Side-chain swaps in a nanobody designed against a bacterial transcriptional regulator

The target is a bacterial transcriptional regulator: MQLLDQNAVATFLTAIGDPIRLQILFVLRGARLNVGEVAAQFKLSRPAISHHLKVLKDAGIVKSEKVGQEVFYWVDKPYIVGELRTLADIPESYIKSDDR

The starting nanobody, numbered sequentially along its chain: QVQLVESGGGLVQAGGSLRLSCAASGLTVSDNAMGWFRQAPGKEREFVAAISWDGLELYADSVKGRFTISRDNSKNTQYLQMNSLKPEDTAVYYCAANRGFITSRASEYDYWGQGTQVTVSS

Every structure and every effect on binding described here comes from computation rather than experiment.

1. The first swap is Ile102 to Leu in the binder's CDR3, where Ile102 makes backbone hydrogen bonds with target Gly30 and Arg32 and packs against Ala31. It is predicted to strengthen binding and becomes the parent sequence. Leucine keeps those contacts, while binder Phe101 loses Gly30, Thr103 its hydrogen bond to Arg32, and Glu108 its salt bridge to Arg32. The contacts don't explain the gain.

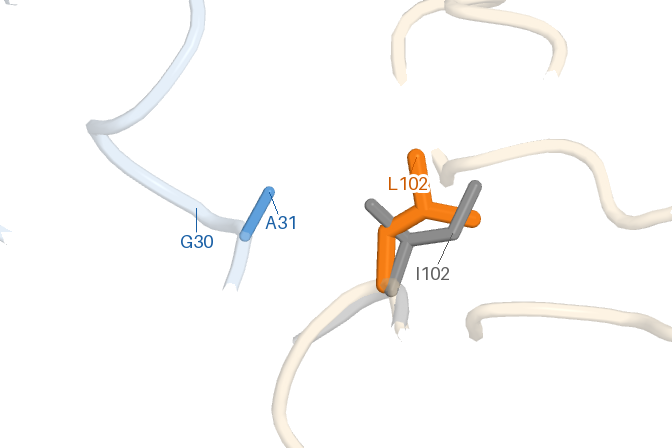
Ile102 to Leu beside target Gly30 and Ala31, with the old side chain gray, the new one orange and target residues blue. In every panel, a dashed line is a polar contact in that particular model; the text follows the consensus of the predictions, so the two can differ.

2. Next in CDR3 is Thr103 to Ser, at a residue that now only grazes target Arg32. This variant is predicted to bind worse and is dropped. Serine grazes Arg32 too, and binder Phe101 regains Gly30, so any role for threonine's methyl group may lie in shaping the loop.

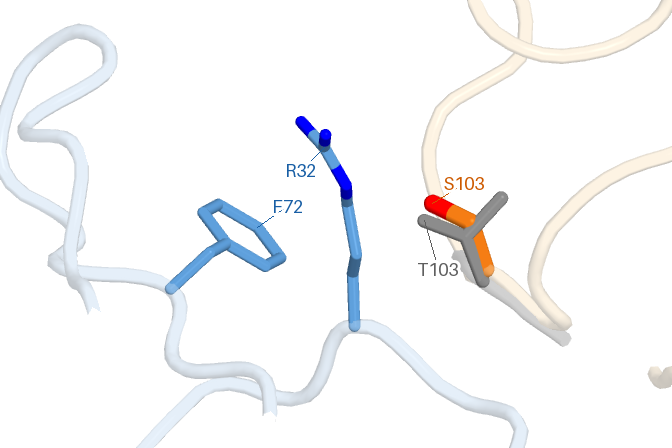
Thr103 to Ser near target Arg32 and Phe72.

3. Gly100 to Glu and Glu108 to Leu change CDR3 residues with no steady hold on the target. Together they are predicted to boost binding, and both enter the parent sequence. Glu100 stays clear of the target and Leu108 just brushes Arg32, but binder Thr103 now packs against Arg32 and hydrogen-bonds to its backbone. The benefit may be indirect, and neither swap can be credited alone.

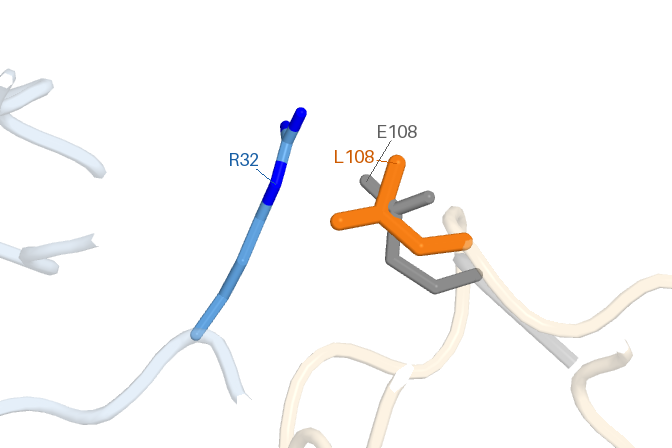
Glu108 to Leu near target Arg32.

4. Asp54 to Asn, in CDR2, is paired with Thr103 to Lys. Binder Asp54 forms a salt bridge with target Arg29, and Thr103 has its renewed contacts with Arg32. The pair is predicted to weaken binding sharply and is discarded. No reliable bound structure emerges, but removing a negative charge beside one arginine and adding a positive charge beside another could both hurt.

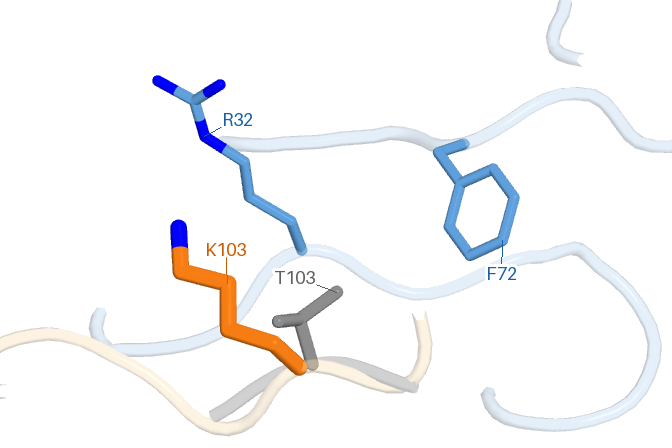
Thr103 to Lys, laid onto the earlier design's pose, near target Arg32 and Phe72.

5. This variant combines Leu58 to Asn with Phe101 to Tyr. Leu58, in CDR2, rests on target Leu33 and Glu37, and Phe101 on Ala31 and Arg32. Binding is predicted to be much worse, so the parent sequence stays. The complex is too uncertain to read, though both swaps put polar groups where nonpolar side chains were packing.

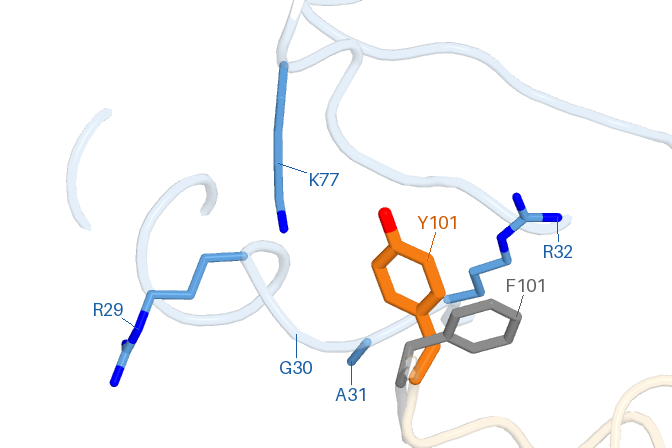
Phe101 to Tyr with target Arg29, Gly30, Ala31, Arg32 and Lys77.

6. Here Phe101 to Tyr is made alone, on the ring that lies against target Ala31 and Arg32. It is predicted to diminish binding and is not kept. Tyrosine packs against the same residues, and its hydroxyl finds no target partner to offset any cost of burial. The loss is milder than in variant 5, suggesting that Asn58 added to the damage there.

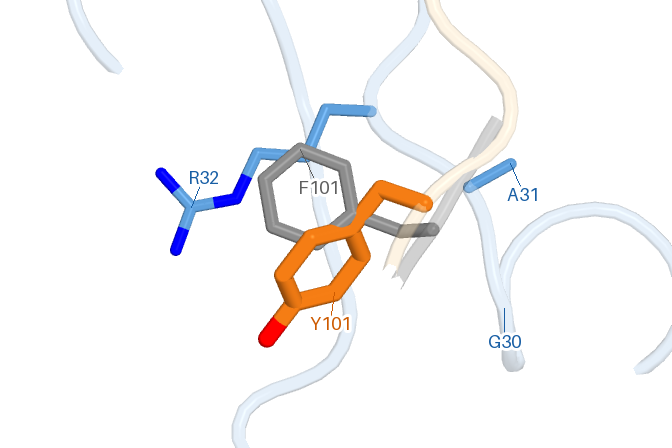
Phe101 to Tyr beside target Gly30, Ala31 and Arg32.

7. Thr103 to Ser returns in the current parent sequence, where threonine both packs against target Arg32 and bonds to its backbone. The swap is predicted to be highly damaging and is dropped. Serine keeps the hydrogen bond but loses the packing, while binder Leu108 settles against Arg32. The methyl group probably matters more here than in variant 2 because it has more contact to support.

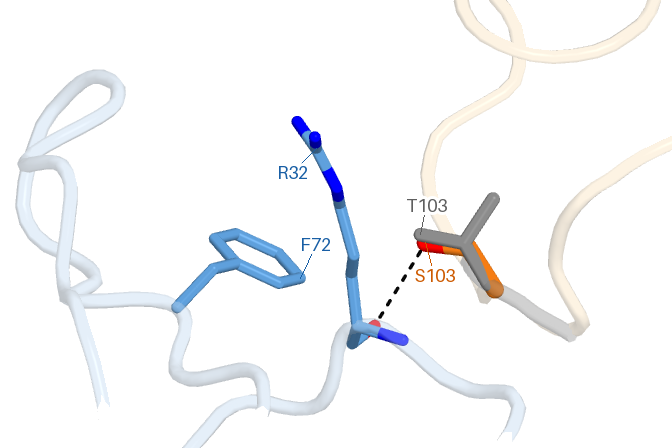
Thr103 to Ser next to target Arg32 and Phe72.

8. Ser104 to Val changes the CDR3 residue that hydrogen-bonds to target Glu37. This variant is predicted to bind far worse and goes no further. It has no trustworthy docked structure. Valine's side chain cannot donate a hydrogen bond, and it likely crowds the carboxylate with nonpolar bulk.

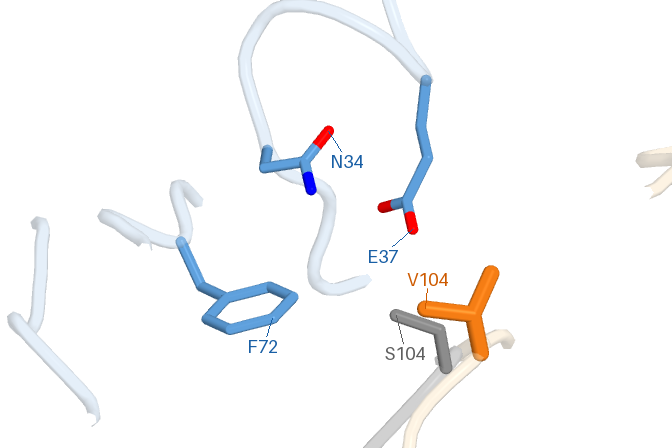
Ser104 to Val with target Asn34, Glu37 and Phe72.

9. Phe101 to Asp comes with Leu108 to Tyr. Binder Phe101 covers target Ala31 and Arg32, which Leu108 only skims. The combination is predicted to weaken binding greatly and is set aside. Asp101 contacts Gly30, Ala31 and Arg32 and forms a salt bridge with the arginine. Tyr108 also packs on Arg32, while binder Thr103 stops doing so and Arg105 moves away from it. The new charge pair may be a poor trade for aromatic packing, although Tyr108 could share the blame.

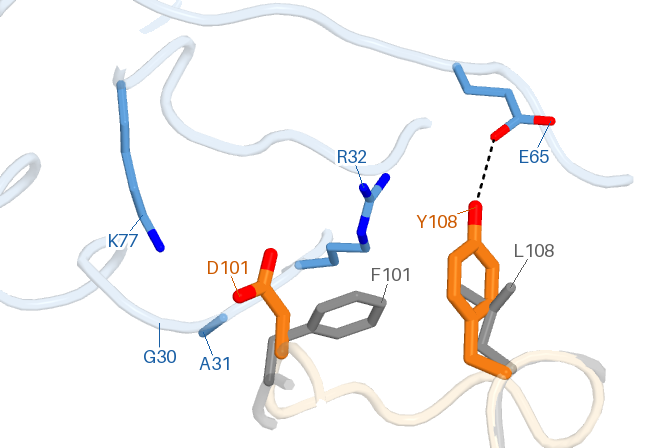
Phe101 to Asp and Leu108 to Tyr with target Gly30, Ala31, Arg32, Glu65 and Lys77.

10. Asp54 to Asn is now joined by Leu102 to Ile. Binder Asp54 pairs with target Arg29, while Leu102 bonds to the backbone of Gly30 and Arg32 and touches Ala31. The variant is predicted to bind worse, leaving the parent sequence unchanged. Asn54 loses the salt bridge and barely reaches target Phe26. Ile102 keeps leucine's contacts, and binder Leu56 and Phe101 pick up Val27 and Gly30, respectively. The drop fits the preference for leucine in variant 1, and its smaller size hints that Lys103 was a problem in variant 4.

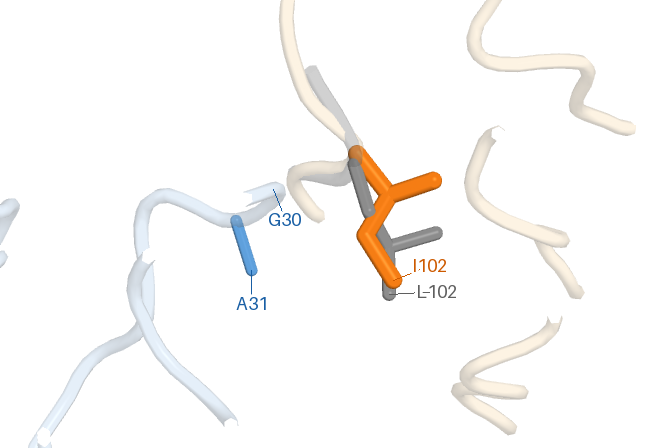
Leu102 to Ile beside target Gly30 and Ala31.

11. The swaps here are Trp53 to Tyr and Leu102 to Glu. Trp53, in CDR2, leans on target Gly30, and Leu102 lies along the loop from Gly30 to Arg32. They are predicted to diminish binding severely, and neither is kept. No dependable complex is obtained. A charge against nonpolar Ala31 is a plausible cause, but the two effects cannot be separated.

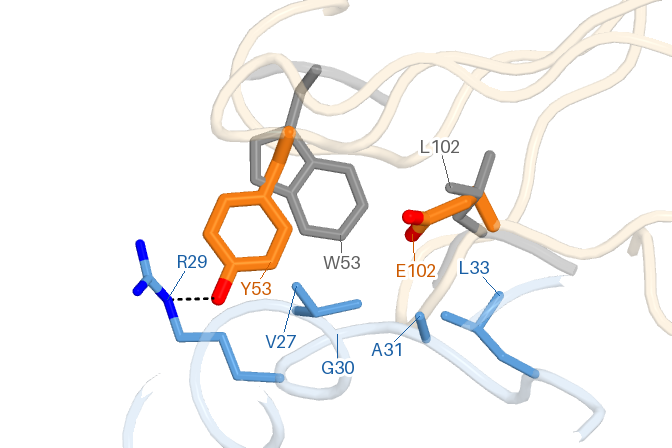
Leu102 to Glu and Trp53 to Tyr with target Val27, Arg29, Gly30, Ala31 and Leu33.

12. Leu58 to Met and Ser104 to Gly alter binder residues that meet target Glu37, with Leu58 also touching Leu33. This pair is predicted to be very damaging and is rejected. The binder's placement is uncertain. Glycine removes the hydroxyl that held Glu37, echoing variant 8, though the more flexible methionine may also fit poorly.

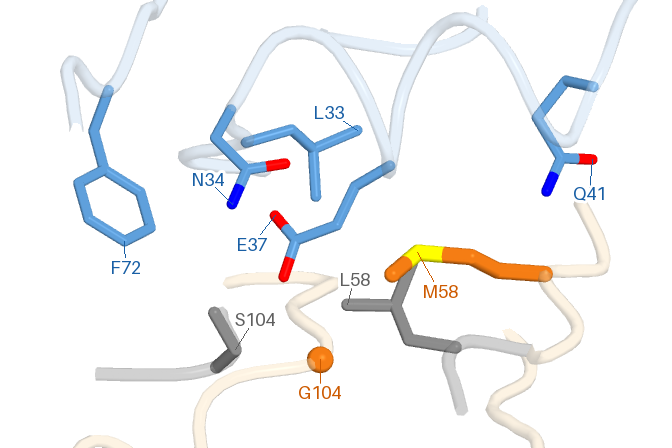
Leu58 to Met and Ser104 to Gly with target Leu33, Asn34, Glu37, Gln41 and Phe72.

13. Trp53 to Asn and Leu56 to Ser shrink CDR2 residues that pack against target Gly30 and Gln41, respectively. The variant is predicted to bind much worse and is dropped. Asn53 makes no lasting contact, Ser56 hydrogen-bonds to Arg29 instead of packing on Gln41, and binder Glu57 loses its backbone hydrogen bond to Gln41. Letting go of that helix residue may be the main cost.

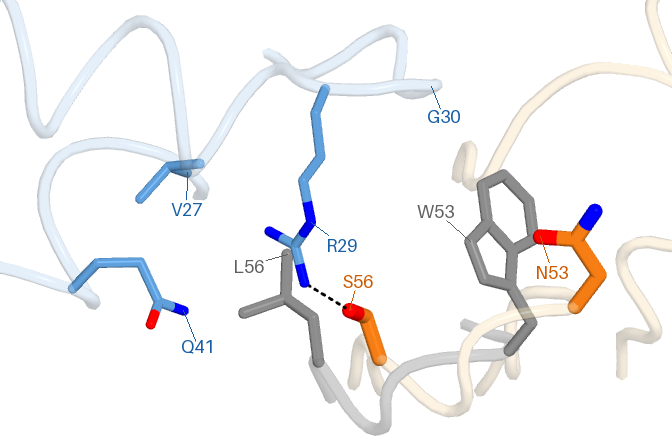
Leu56 to Ser and Trp53 to Asn with target Val27, Arg29, Gly30 and Gln41.

14. Trp53 to Thr is combined with Leu108 to Glu, replacing the binder's ring on target Gly30 and its light touch on Arg32. The pair is predicted to be advantageous and becomes the parent sequence. Neither new residue contacts the target steadily, binder Phe101 leaves Ala31, and Thr103 loses its hold on Arg32. These changes don't account for the improvement, but they show that Trp53 is dispensable here, making Ser56 the likelier culprit in variant 13.

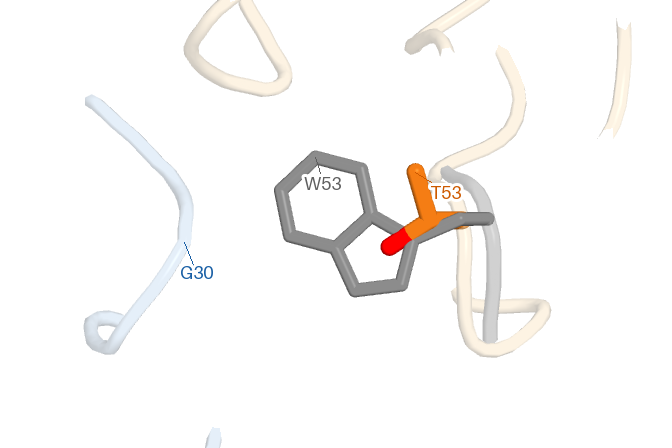
Trp53 to Thr near target Gly30.

15. Ser104 to Asn accompanies Arg105 to Tyr in CDR3. Ser104 bonds to target Glu37, and Arg105 forms a salt bridge with Glu65 while lying across strand residues Val67 and Phe72. Binding is predicted to weaken drastically, so both are discarded. No convincing bound arrangement is found. Asparagine can donate hydrogen bonds but may be too large for serine's place, and the tyrosine could also fit badly.

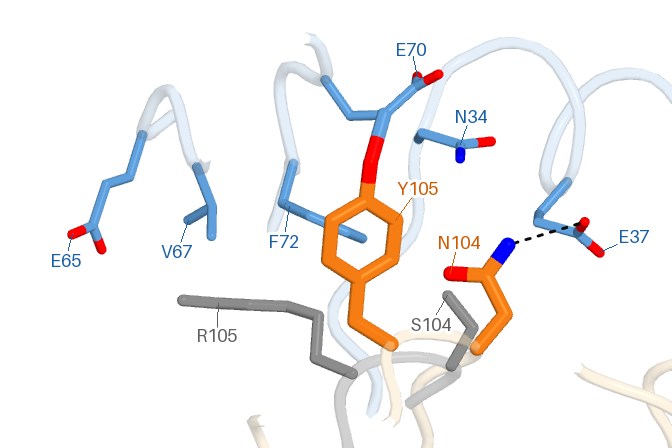
Arg105 to Tyr and Ser104 to Asn with target Asn34, Glu37, Glu65, Val67, Glu70 and Phe72.

16. Thr28 to Ser in CDR1 and Asn98 to Ser in CDR3 involve residues with no regular target contact. They are predicted to diminish binding and are not carried forward. Neither serine engages the target, while binder Thr103 regains its hydrogen bond to Arg32 and Glu108 its salt bridge. The contacts leave the loss unexplained.

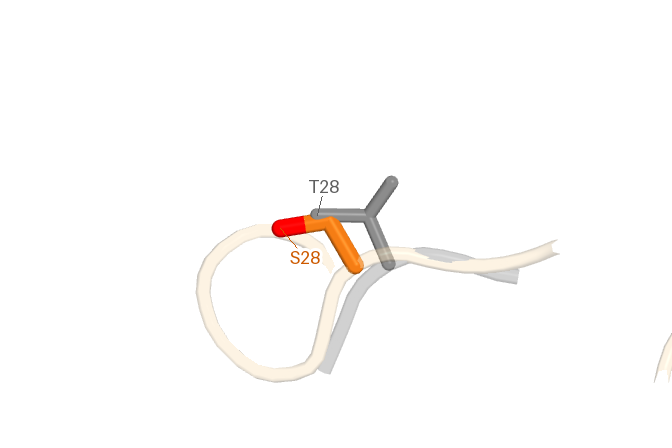
Thr28 to Ser, with no target residue close enough to draw.

17. Phe101 to Ser and Ser104 to Pro replace the binder's ring on target Arg32 and its hydrogen-bond donor to Glu37. This variant is predicted to bind far worse and is dropped. Its docking is unreliable. Losing either contact could be costly, and proline may also distort CDR3.

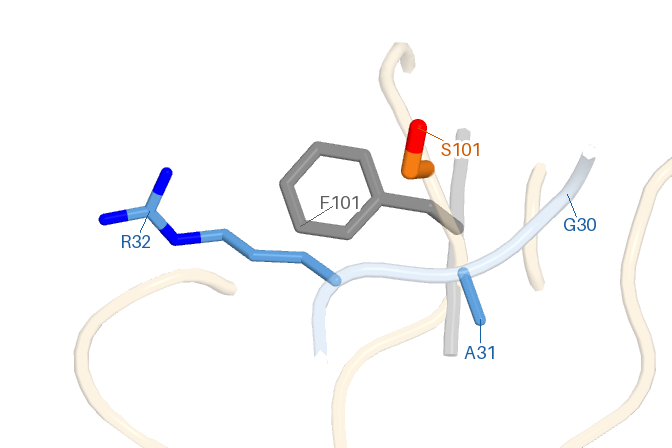
Phe101 to Ser with target Gly30, Ala31 and Arg32.

18. Arg105 to Glu reverses the charge of the binder residue that pairs with target Glu65 and packs on Val67 and Phe72. The swap is predicted to be tolerated, with about the same binding, and the parent sequence stays. Glu105 loses the salt bridge but keeps the packing, suggesting that the side chain's carbon stem matters more than its charge.

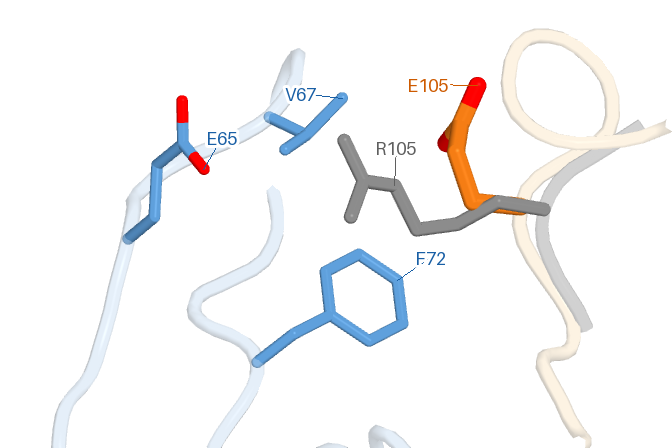
Arg105 to Glu with target Glu65, Val67 and Phe72.

The best design is variant 14, which differs from the start by Trp53 to Thr, Gly100 to Glu and Ile102 to Leu. It is predicted to bind far better than the starting nanobody, with moderate confidence in the modelled interface.

Its sequence: QVQLVESGGGLVQAGGSLRLSCAASGLTVSDNAMGWFRQAPGKEREFVAAISTDGLELYADSVKGRFTISRDNSKNTQYLQMNSLKPEDTAVYYCAANREFLTSRASEYDYWGQGTQVTVSS

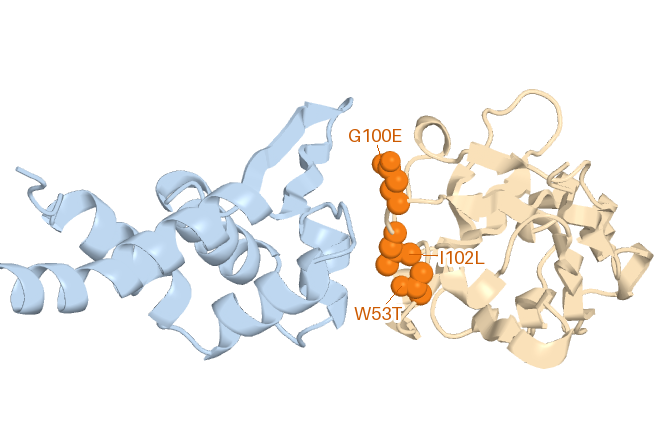
The final complex, with the target pale blue, the binder pale orange and side chains that differ from the start as orange spheres.

Against this target, the predictions favor a CDR3 that follows the loop from Gly30 to Arg32. Binder position 102 provides backbone hydrogen bonds and does better with leucine than isoleucine, while 101 does better with phenylalanine than tyrosine against Arg32. Position 103 prefers threonine to serine, even though it lacks steady contact in the final model. Position 104 appears to need serine's small hydroxyl for target Glu37, since every variant replacing it is predicted to bind far worse. Position 105 seems to need a side chain long enough to pack on target Val67 and Phe72, with either charge accepted.

In CDR2, the predictions favor keeping Leu56 and the Glu57 backbone against target Gln41, and Leu58 against Leu33 and Glu37, although none of these positions is tested alone. A large ring at 53 is unnecessary. They argue against polar replacements for the packing residues at 56, 58, 101 and 102, and probably against lysine at 103. Salt bridges alone are a poor guide: new ones to target Arg32 appear in variants predicted to bind worse, and the best design has none with either Arg29 or Arg32.